Nanobody design against a Streptomyces WhiB family transcriptional regulator

Target sequence: MSETRGIATAQMPNWRTLAACADVVDPDVMFPKPSDAAGTARAKAVCSHCPVRDLCLADALADEGGKTKDRRHGVLGGLTPAQRYGLYNRLRMRQKKQAAA

Starting nanobody, numbered sequentially along the chain like the target: QVQLQESGGGLVQPGGSLRLSCAASGSFGRTIAWGWYRQTPGNQRELVATITLSGIPTYADSLKGRFTISRENAENTVYLQMNSLKPEDTAIYYCKYETLDDSDSYEDYWGQGTQVTVSS

Predicted starting complex, target first:
Amino acid sequence: MSETRGIATAQMPNWRTLAACADVVDPDVMFPKPSDAAGTARAKAVCSHCPVRDLCLADALADEGGKTKDRRHGVLGGLTPAQRYGLYNRLRMRQKKQAAA
Amino acid sequence: QVQLQESGGGLVQPGGSLRLSCAASGSFGRTIAWGWYRQTPGNQRELVATITLSGIPTYADSLKGRFTISRENAENTVYLQMNSLKPEDTAIYYCKYETLDDSDSYEDYWGQGTQVTVSS
């Protein structure tokens, strides 16, 4: 039985090998503390020219589901945990509006 | 800034098909969702279809599989293929781009609208 991961995985199953952060010497660069503005900017700069940035973000949102922001980690797809939580809430509100229509 | 150019509307007989296009140009933040909405006189705009970064489309239940949304990243264009059109599909159709900039600011951009008329 084949397992279907998120749509991003189905579209390009090896996309993680293309990620800009795959070449980073210290992988902790992508996990700055929330209070570390300089570290956050560095992580976002890595993502800013990543060829799979949108796929990475979509995959992170699908994997994280409805987790609160303190249960999300790292800069993924160019967004912090707080930013991804905010985006999740905006998308969830749209789904509720579509279901009521 | 952002300019949305819609095309593909017009007059069609029941059972016919139309393909709407919406091309975005200009400088804007990172687009996170693309949508089509429609509006009849005296009513609020209603959702027709959306597609997000995941690539998974969502449709209003009333369409019963007659419409398909898609996008082309290289052209920064979103499409709505409308098949088996019915008179009740007559409306002004608007495209919508939803963006997020680096300052966590969400911006919604709407097209000017394109008329679709389905009449015998």
């Amino acid at each position: 039985m084949s397992e279907t991961r998120g749509i991003a995985t189905a579209q390009m199953p090896n996309w993680r090998t293309l990620a800009a952060c795959a070449d980073v010497v210290d992988p902790d660069v992508m996990f700055p503390k929330p209070s570390d503005a300089a570290g956050t900017a560095r992580a976002k700069a890595v993502c800013s020219h990543c060829p799979v940035r949108d796929l990475c973000l979509a995959d992170a949102l699908a994997d994280e589901g409805g987790k609160t922001k303190d249960r999300r980690h790292g800069v993924l797809g160019g967004l912090t945990p707080a930013q991804r939580y905010g985006l999740y809430n905006r998308l969830r509100m749209r789904q509720k509006k579509q279901a009521a229509a | 800034q952002v300019q949305l150019q819609e095309s593909g509307g017009g007059l069609v007989q029941p059972g016919g098909s139309l393909r709407l296009s919406c091309a975005a140009s200009g400088s804007f933040g990172r687009t996170i969702a693309w949508g089509w909405y429609r509006q009849t006189p005296g009513n609020q705009r209603e959702l027709v279809a959306t597609i997000t970064l995941s690539g998974i489309p969502t449709y209003a239940d009333s369409l019963k599989g007659r419409f398909t949304i898609s996008r082309e990243n290289a052209e920064n264009t979103v499409y709505l293929q409308m098949n088996s059109l019915k008179p009740e599909d007559t409306a002004i159709y608007y495209c919508k781009y939803e963006t997020l900039d680096d300052s966590d600011s969400y911006e919604d951009y709407w097209g000017q609208g394109t008329q679709v008329t389905v009449s015998s």

All structures and binding outcomes here come from computation, and none has been measured.

1. G55Y+D104S+Y106R is predicted to weaken binding relative to the starting design. In the nanobody's CDR3, D104 hydrogen-bonds to target Q83 and Y106 lies against target L87 and R90, while G55 in CDR2 has no steady partner. The variant cannot be placed reliably on the target. An arginine beside target R90 may be repelled, though any of the substitutions could be responsible.

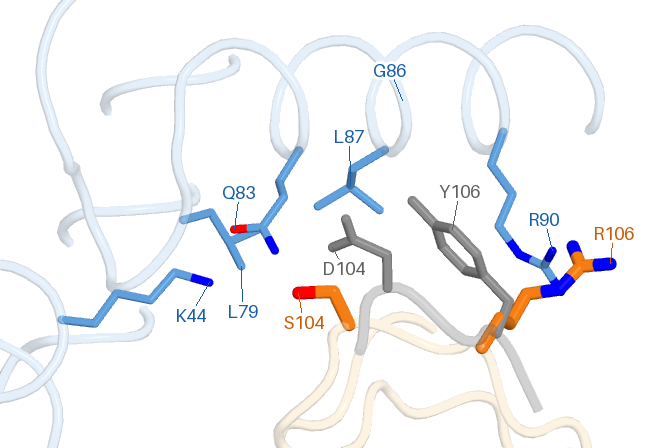
Y106R and D104S laid onto the earlier pose near target Q83, L87 and R90, with old side chains gray, new ones orange and target residues blue. Dashes in these pictures mark polar contacts in a single prediction; the text follows the consensus of the predictions, so the two can differ.

2. R30V+L100I+D104E is expected to hurt. In the starting design, CDR1 residue R30 forms a salt bridge with target D54 and a hydrogen bond to the target G77 backbone, despite lying against the like-charged target R53. L100 in CDR3 touches target L79. Valine cannot make the polar contacts of R30, but the variant's pose is too uncertain to single out that cause.

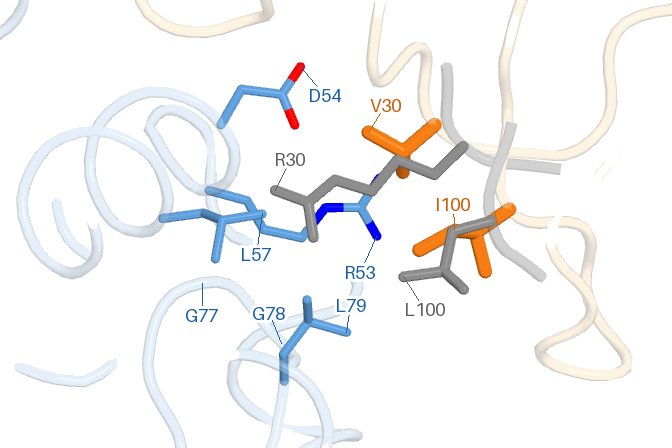
R30V and L100I laid onto the earlier pose near target R53, D54, G77 and L79.

3. R30S alone is predicted to bind more weakly than the starting design, and again no dependable pose emerges. Serine removes the positive charge next to target R53 but also gives up the salt bridge to target D54, which this version of the nanobody may need as an anchor.

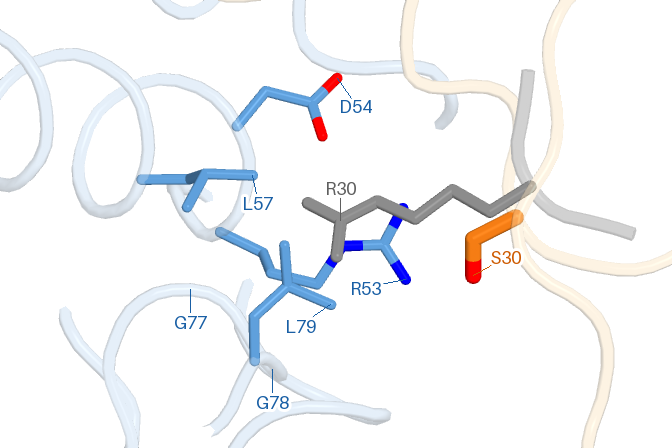
R30S with target R53, D54, L57 and G77.

4. L53E is predicted to be neutral and is not kept. The CDR2 leucine rests on target D54 and L57. In a shifted pose, glutamate instead pairs with target R53 and makes a backbone hydrogen bond to target D54, which nanobody S54 now also engages. The polar gains appear roughly to offset the lost packing.

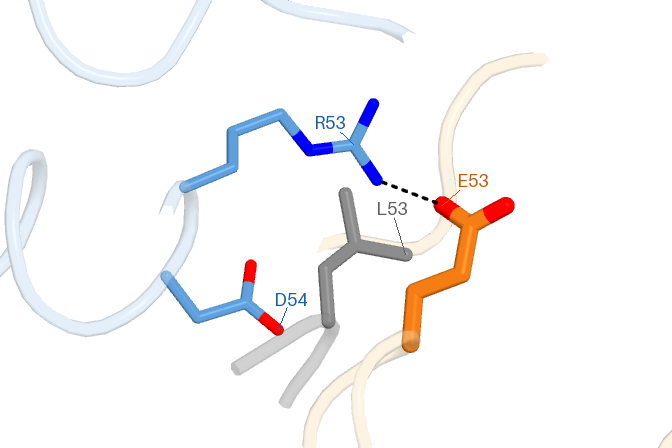
L53E near target R53 and D54, with the old binder laid onto the new pose.

5. L53V is expected to enhance affinity, and this variant becomes the current lead. Valine keeps the contacts with target D54 and L57, and nanobody framework residue R71 gains a salt bridge to target D54. Nanobody L47, I56 and D104 lose their packing on target Q98, I7 and Q83, respectively. The shorter side chain may let the nanobody settle better against the helix carrying target D54.

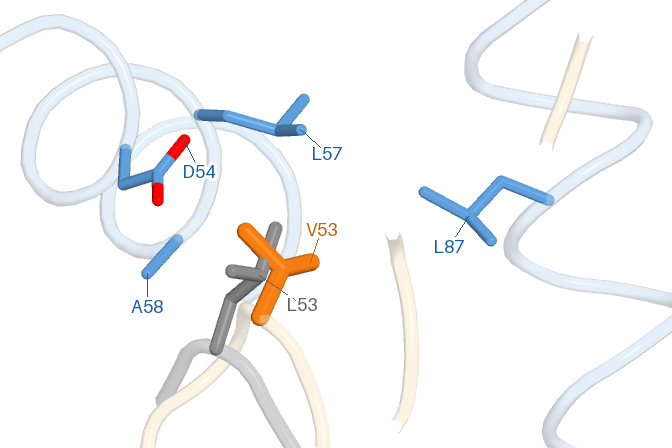
L53V with target D54, L57, A58 and L87.

6. R30S+T58N is predicted to strengthen binding greatly and takes over as the current lead. Serine keeps the hydrogen bond to the target G77 backbone, touches target L79 and ends the crowding of positive charges at target R53. In CDR2, N58 rests on target Q98 as threonine did. The pose shifts: the nanobody G29 backbone bonds to target R53, W34 meets target D54, and V53 moves from target D54 to A58, while E98 loses its salt bridge to target R90. Since R30S is unfavorable in variant 3, its effect seems to depend on V53, N58 or both.

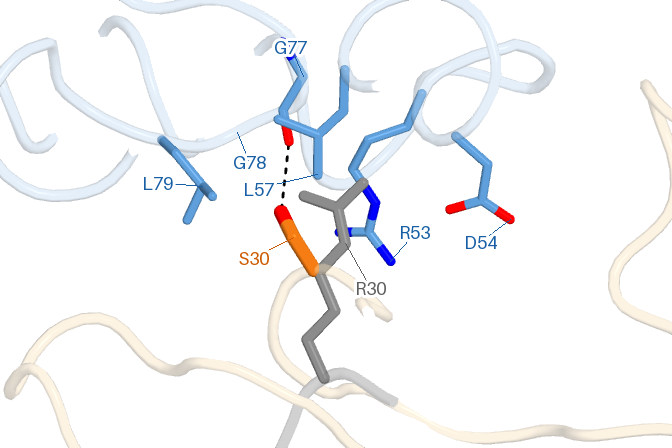
R30S with target R53, D54, G77 and L79.

7. S30N+T31L+S54Y is predicted to be strongly deleterious. Besides S30 at the target G77 loop, it alters T31 in CDR1, which grazes target D54 and L57, and S54 in CDR2, which grazes target L61 and L91. Every replacement is larger, and the variant has no reliable pose. Crowding is plausible, but its location is unresolved.

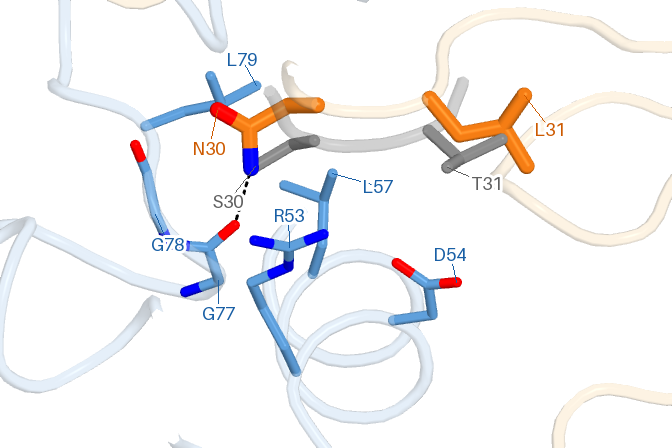
S30N and T31L near target R53, D54, L57 and G77.

8. F28R+Y106D is expected to reduce affinity sharply. In CDR1, F28 makes a backbone hydrogen bond to target R53, whereas R28 presses a like charge against it. D106 replaces the tyrosine's packing on target R90 with a salt bridge. Nanobody T31 gains a hydrogen bond to target D54, but W34, V53 and D101 lose their contacts with target D54, A58 and Q83, respectively. The new polar contacts apparently cannot make up for the repulsion and lost packing.

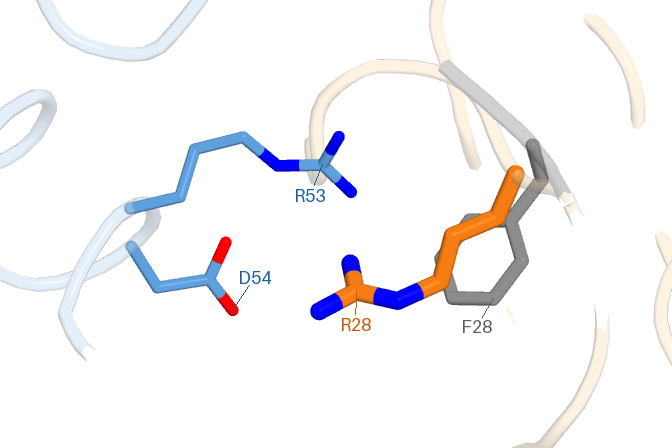
F28R beside target R53 and D54.

9. T31L+I32L is predicted to bind far more weakly than the current lead. I32 in CDR1 sits against target L87, and T31 lies at the edge of target D54 and L57. No trustworthy pose shows what the leucines do. T31L also appears in variant 7, suggesting that a greasy side chain suits the acidic target D54 poorly, although it is never tested alone.

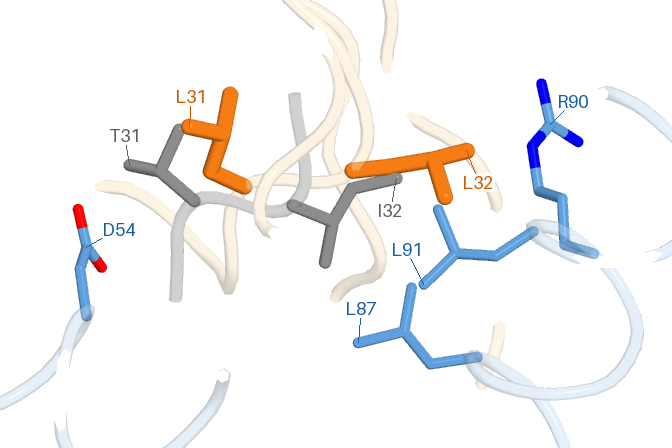
I32L and T31L near target D54, L87, R90 and L91.

10. S30D+I51E is expected to hurt badly. D30 forms a salt bridge with target R53 and still touches target L79, but drops the hydrogen bond to target G77, plausibly because a carboxylate cannot donate one. In CDR2, E51 loses the isoleucine's contact with target I7 and finds no steady replacement. The pose shifts, and nanobody W34 leaves target D54. Either substitution could account for the outcome.

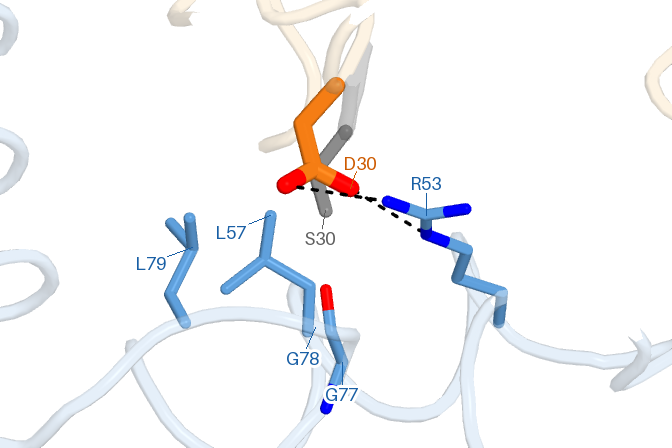
S30D with target R53, G77 and L79.

11. F28K+S54T+L100I is predicted to be beneficial and is carried forward as the current lead. K28 forms a salt bridge with target D54, T54 packs against target L61 where serine only grazed it, and I100 keeps the contact with target L79. Nanobody S30 now hydrogen-bonds to target R53, and T31 bonds to target D54 through backbone and side chain. The costs are the backbone bonds from nanobody G29 and D101 to target R53 and Q83, and the salt bridge from D102 to target K44. A better polar fit around target D54 is a reasonable explanation, but no substitution is isolated.

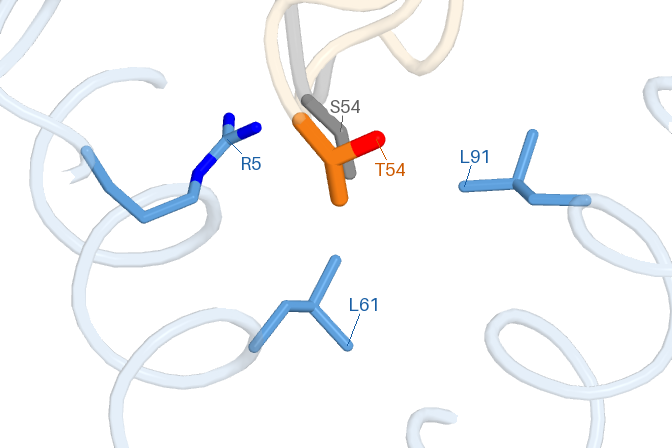
S54T with target R5, L61 and L91.

12. S30Y is predicted to weaken binding severely. Tyrosine spreads over target R53, L57 and L79 and hydrogen-bonds to target D54, but gives up serine's bonds to target R53 and G77. As the pose shifts, nanobody K28 and T31 lose their hold on target D54. New CDR2 contacts, including a hydrogen bond from N58 to target Q98, do not compensate. The ring probably displaces the CDR1 arrangement that serine allows.

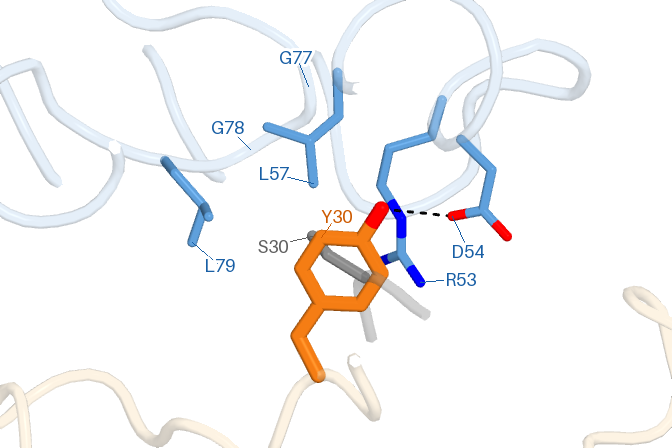
S30Y with target R53, D54, L57 and L79.

13. T54V is expected to reduce affinity. Valine has nearly the shape of threonine and touches target L61 just as it does, so the contacts do not explain the result. The hydroxyl may suit partial exposure to water or help to shape CDR2.

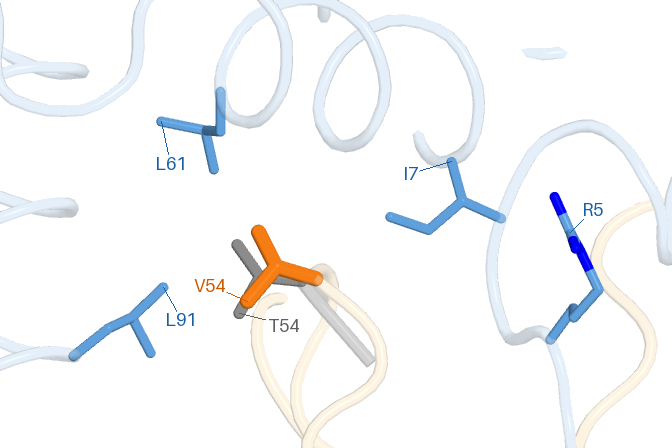
T54V with target R5, I7, L61 and L91.

14. I32G+T54E+I100Y is predicted to be highly deleterious. The original side chains rest on target L87, L61 and L79, respectively. The variant removes the first, charges the second and enlarges the third, and it yields no credible pose. Disrupted packing on these leucines is a likely cause, though the substitutions cannot be separated.

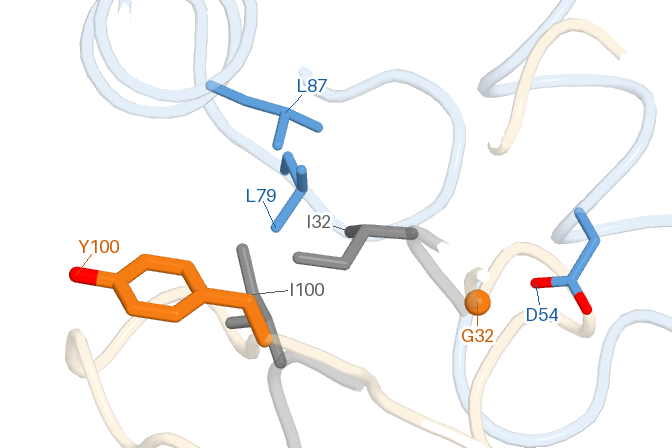
I100Y and I32G laid onto the earlier pose near target D54, L79 and L87.

15. G29D+Y106T is predicted to bind much more weakly. In CDR1, G29 only skims target R53 and D54, and D29 adds a backbone hydrogen bond to target R53 without forming a salt bridge. T106 hardly reaches target R90, on which tyrosine rested. The shifted pose gains contacts through nanobody S27, D101 and D102, but separates K28 from target D54, S30 from target R53 and V53 from target A58. Losing glycine's flexibility or the aromatic ring could each be costly.

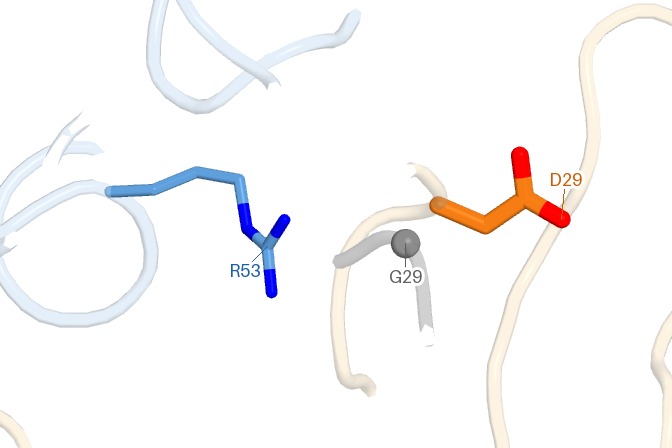
G29D beside target R53.

16. S30R, which restores the starting residue, is expected to hurt substantially. Arginine keeps the bond to target G77 and forms a salt bridge with target D54, but replaces the hydrogen bond to target R53 with a like-charge contact. The pose shifts much as in variant 12: nanobody K28 and T31 release target D54, while V53 and R71 engage it. A large side chain at position 30 seems incompatible with the current lead's CDR1 contacts.

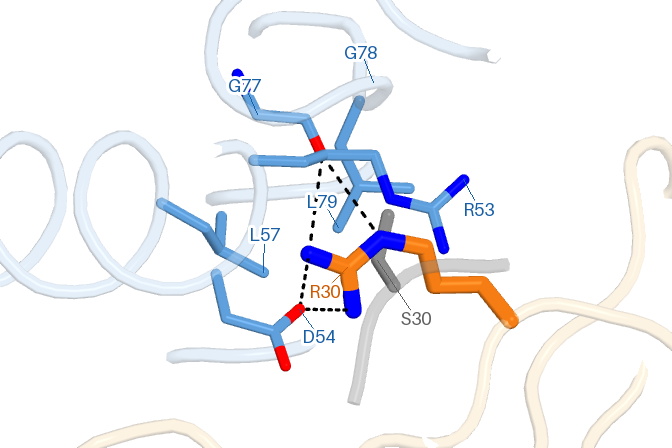
S30R with target R53, D54, L57 and G77.

17. S30R+N58Y is predicted to reduce affinity markedly. Y58 lies on target Q98 as asparagine does, and the remaining changes repeat variant 16, including the loss of the K28 and T31 bonds to target D54. The arginine is probably sufficient to explain the outcome, and tyrosine offers no rescue.

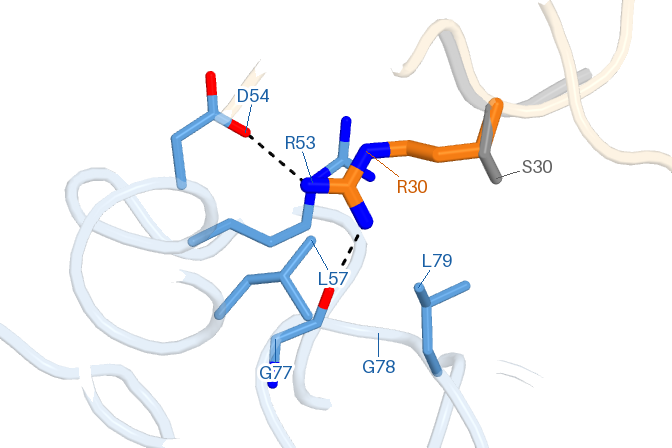
S30R near target R53, D54 and G77, with the old binder laid onto the new pose.

18. I56Y+Y106Q is predicted to weaken binding. In CDR2, Y56 extends the isoleucine's contact with target Q95 to target Q98, and the nanobody K28 backbone gains a bond to target R53. Q106, however, has no steady partner in place of target R90. Nanobody D102 loses a salt bridge to target R53, and D104 lets go of target K44 and Q83. The losses cluster in CDR3, pointing to Y106Q without proving it.

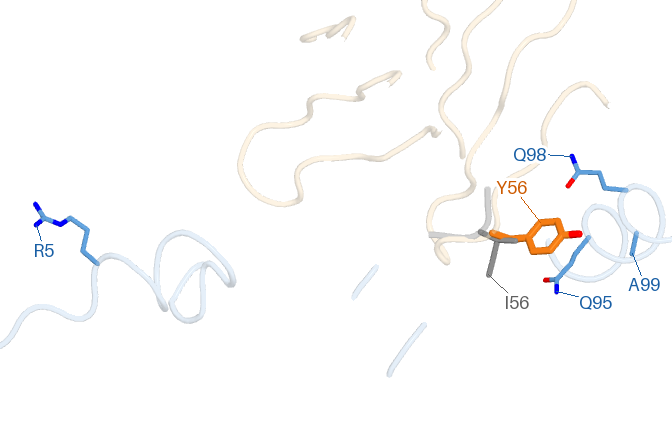
I56Y with target R5, Q95, Q98 and A99.

The best design overall is variant 11, which carries F28K+R30S+L53V+S54T+T58N+L100I. It has a confidently modelled interface and is predicted to bind far more tightly than the starting nanobody.

Final sequence: QVQLQESGGGLVQPGGSLRLSCAASGSKGSTIAWGWYRQTPGNQRELVATITVTGIPNYADSLKGRFTISRENAENTVYLQMNSLKPEDTAIYYCKYETIDDSDSYEDYWGQGTQVTVSS

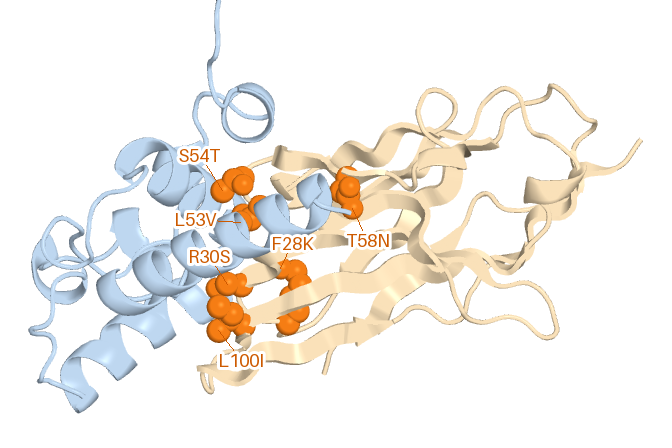
The final complex, with the target pale blue, the nanobody pale orange and side chains that differ from the start as orange spheres.

The predictions favor a compact, polar CDR1 against target R53 and D54. Lysine at nanobody position 28 and threonine at 31 engage target D54, while serine at 30 links target R53 to the G77 backbone. That serine is favored only in the later backgrounds, where arginine or tyrosine in its place is strongly disfavored.

Around this core, the favored side chains are of modest size: I32 on target L87, T52 on target L91, V53 on target L57 and A58, T54 on target L61 and I100 on target L79. Valine is preferred to leucine at 53, and threonine to valine at 54. I56 and N58 cover target Q95 and Q98, while framework residues N73 and A74 meet target Q11, L55 and M12. CDR3 supplies acids for the target's basic residues, pairing E98 with target R94, D102 with target R53 and D104 with target K44. Its Y106 rests on target R90 and is worth keeping, since every variant replacing it is predicted to bind more weakly, albeit alongside other substitutions.

The predictions argue against bulk at positions 30 and 31, positive charge pressed against target R53, and new salt bridges gained at the expense of existing packing or hydrogen bonds.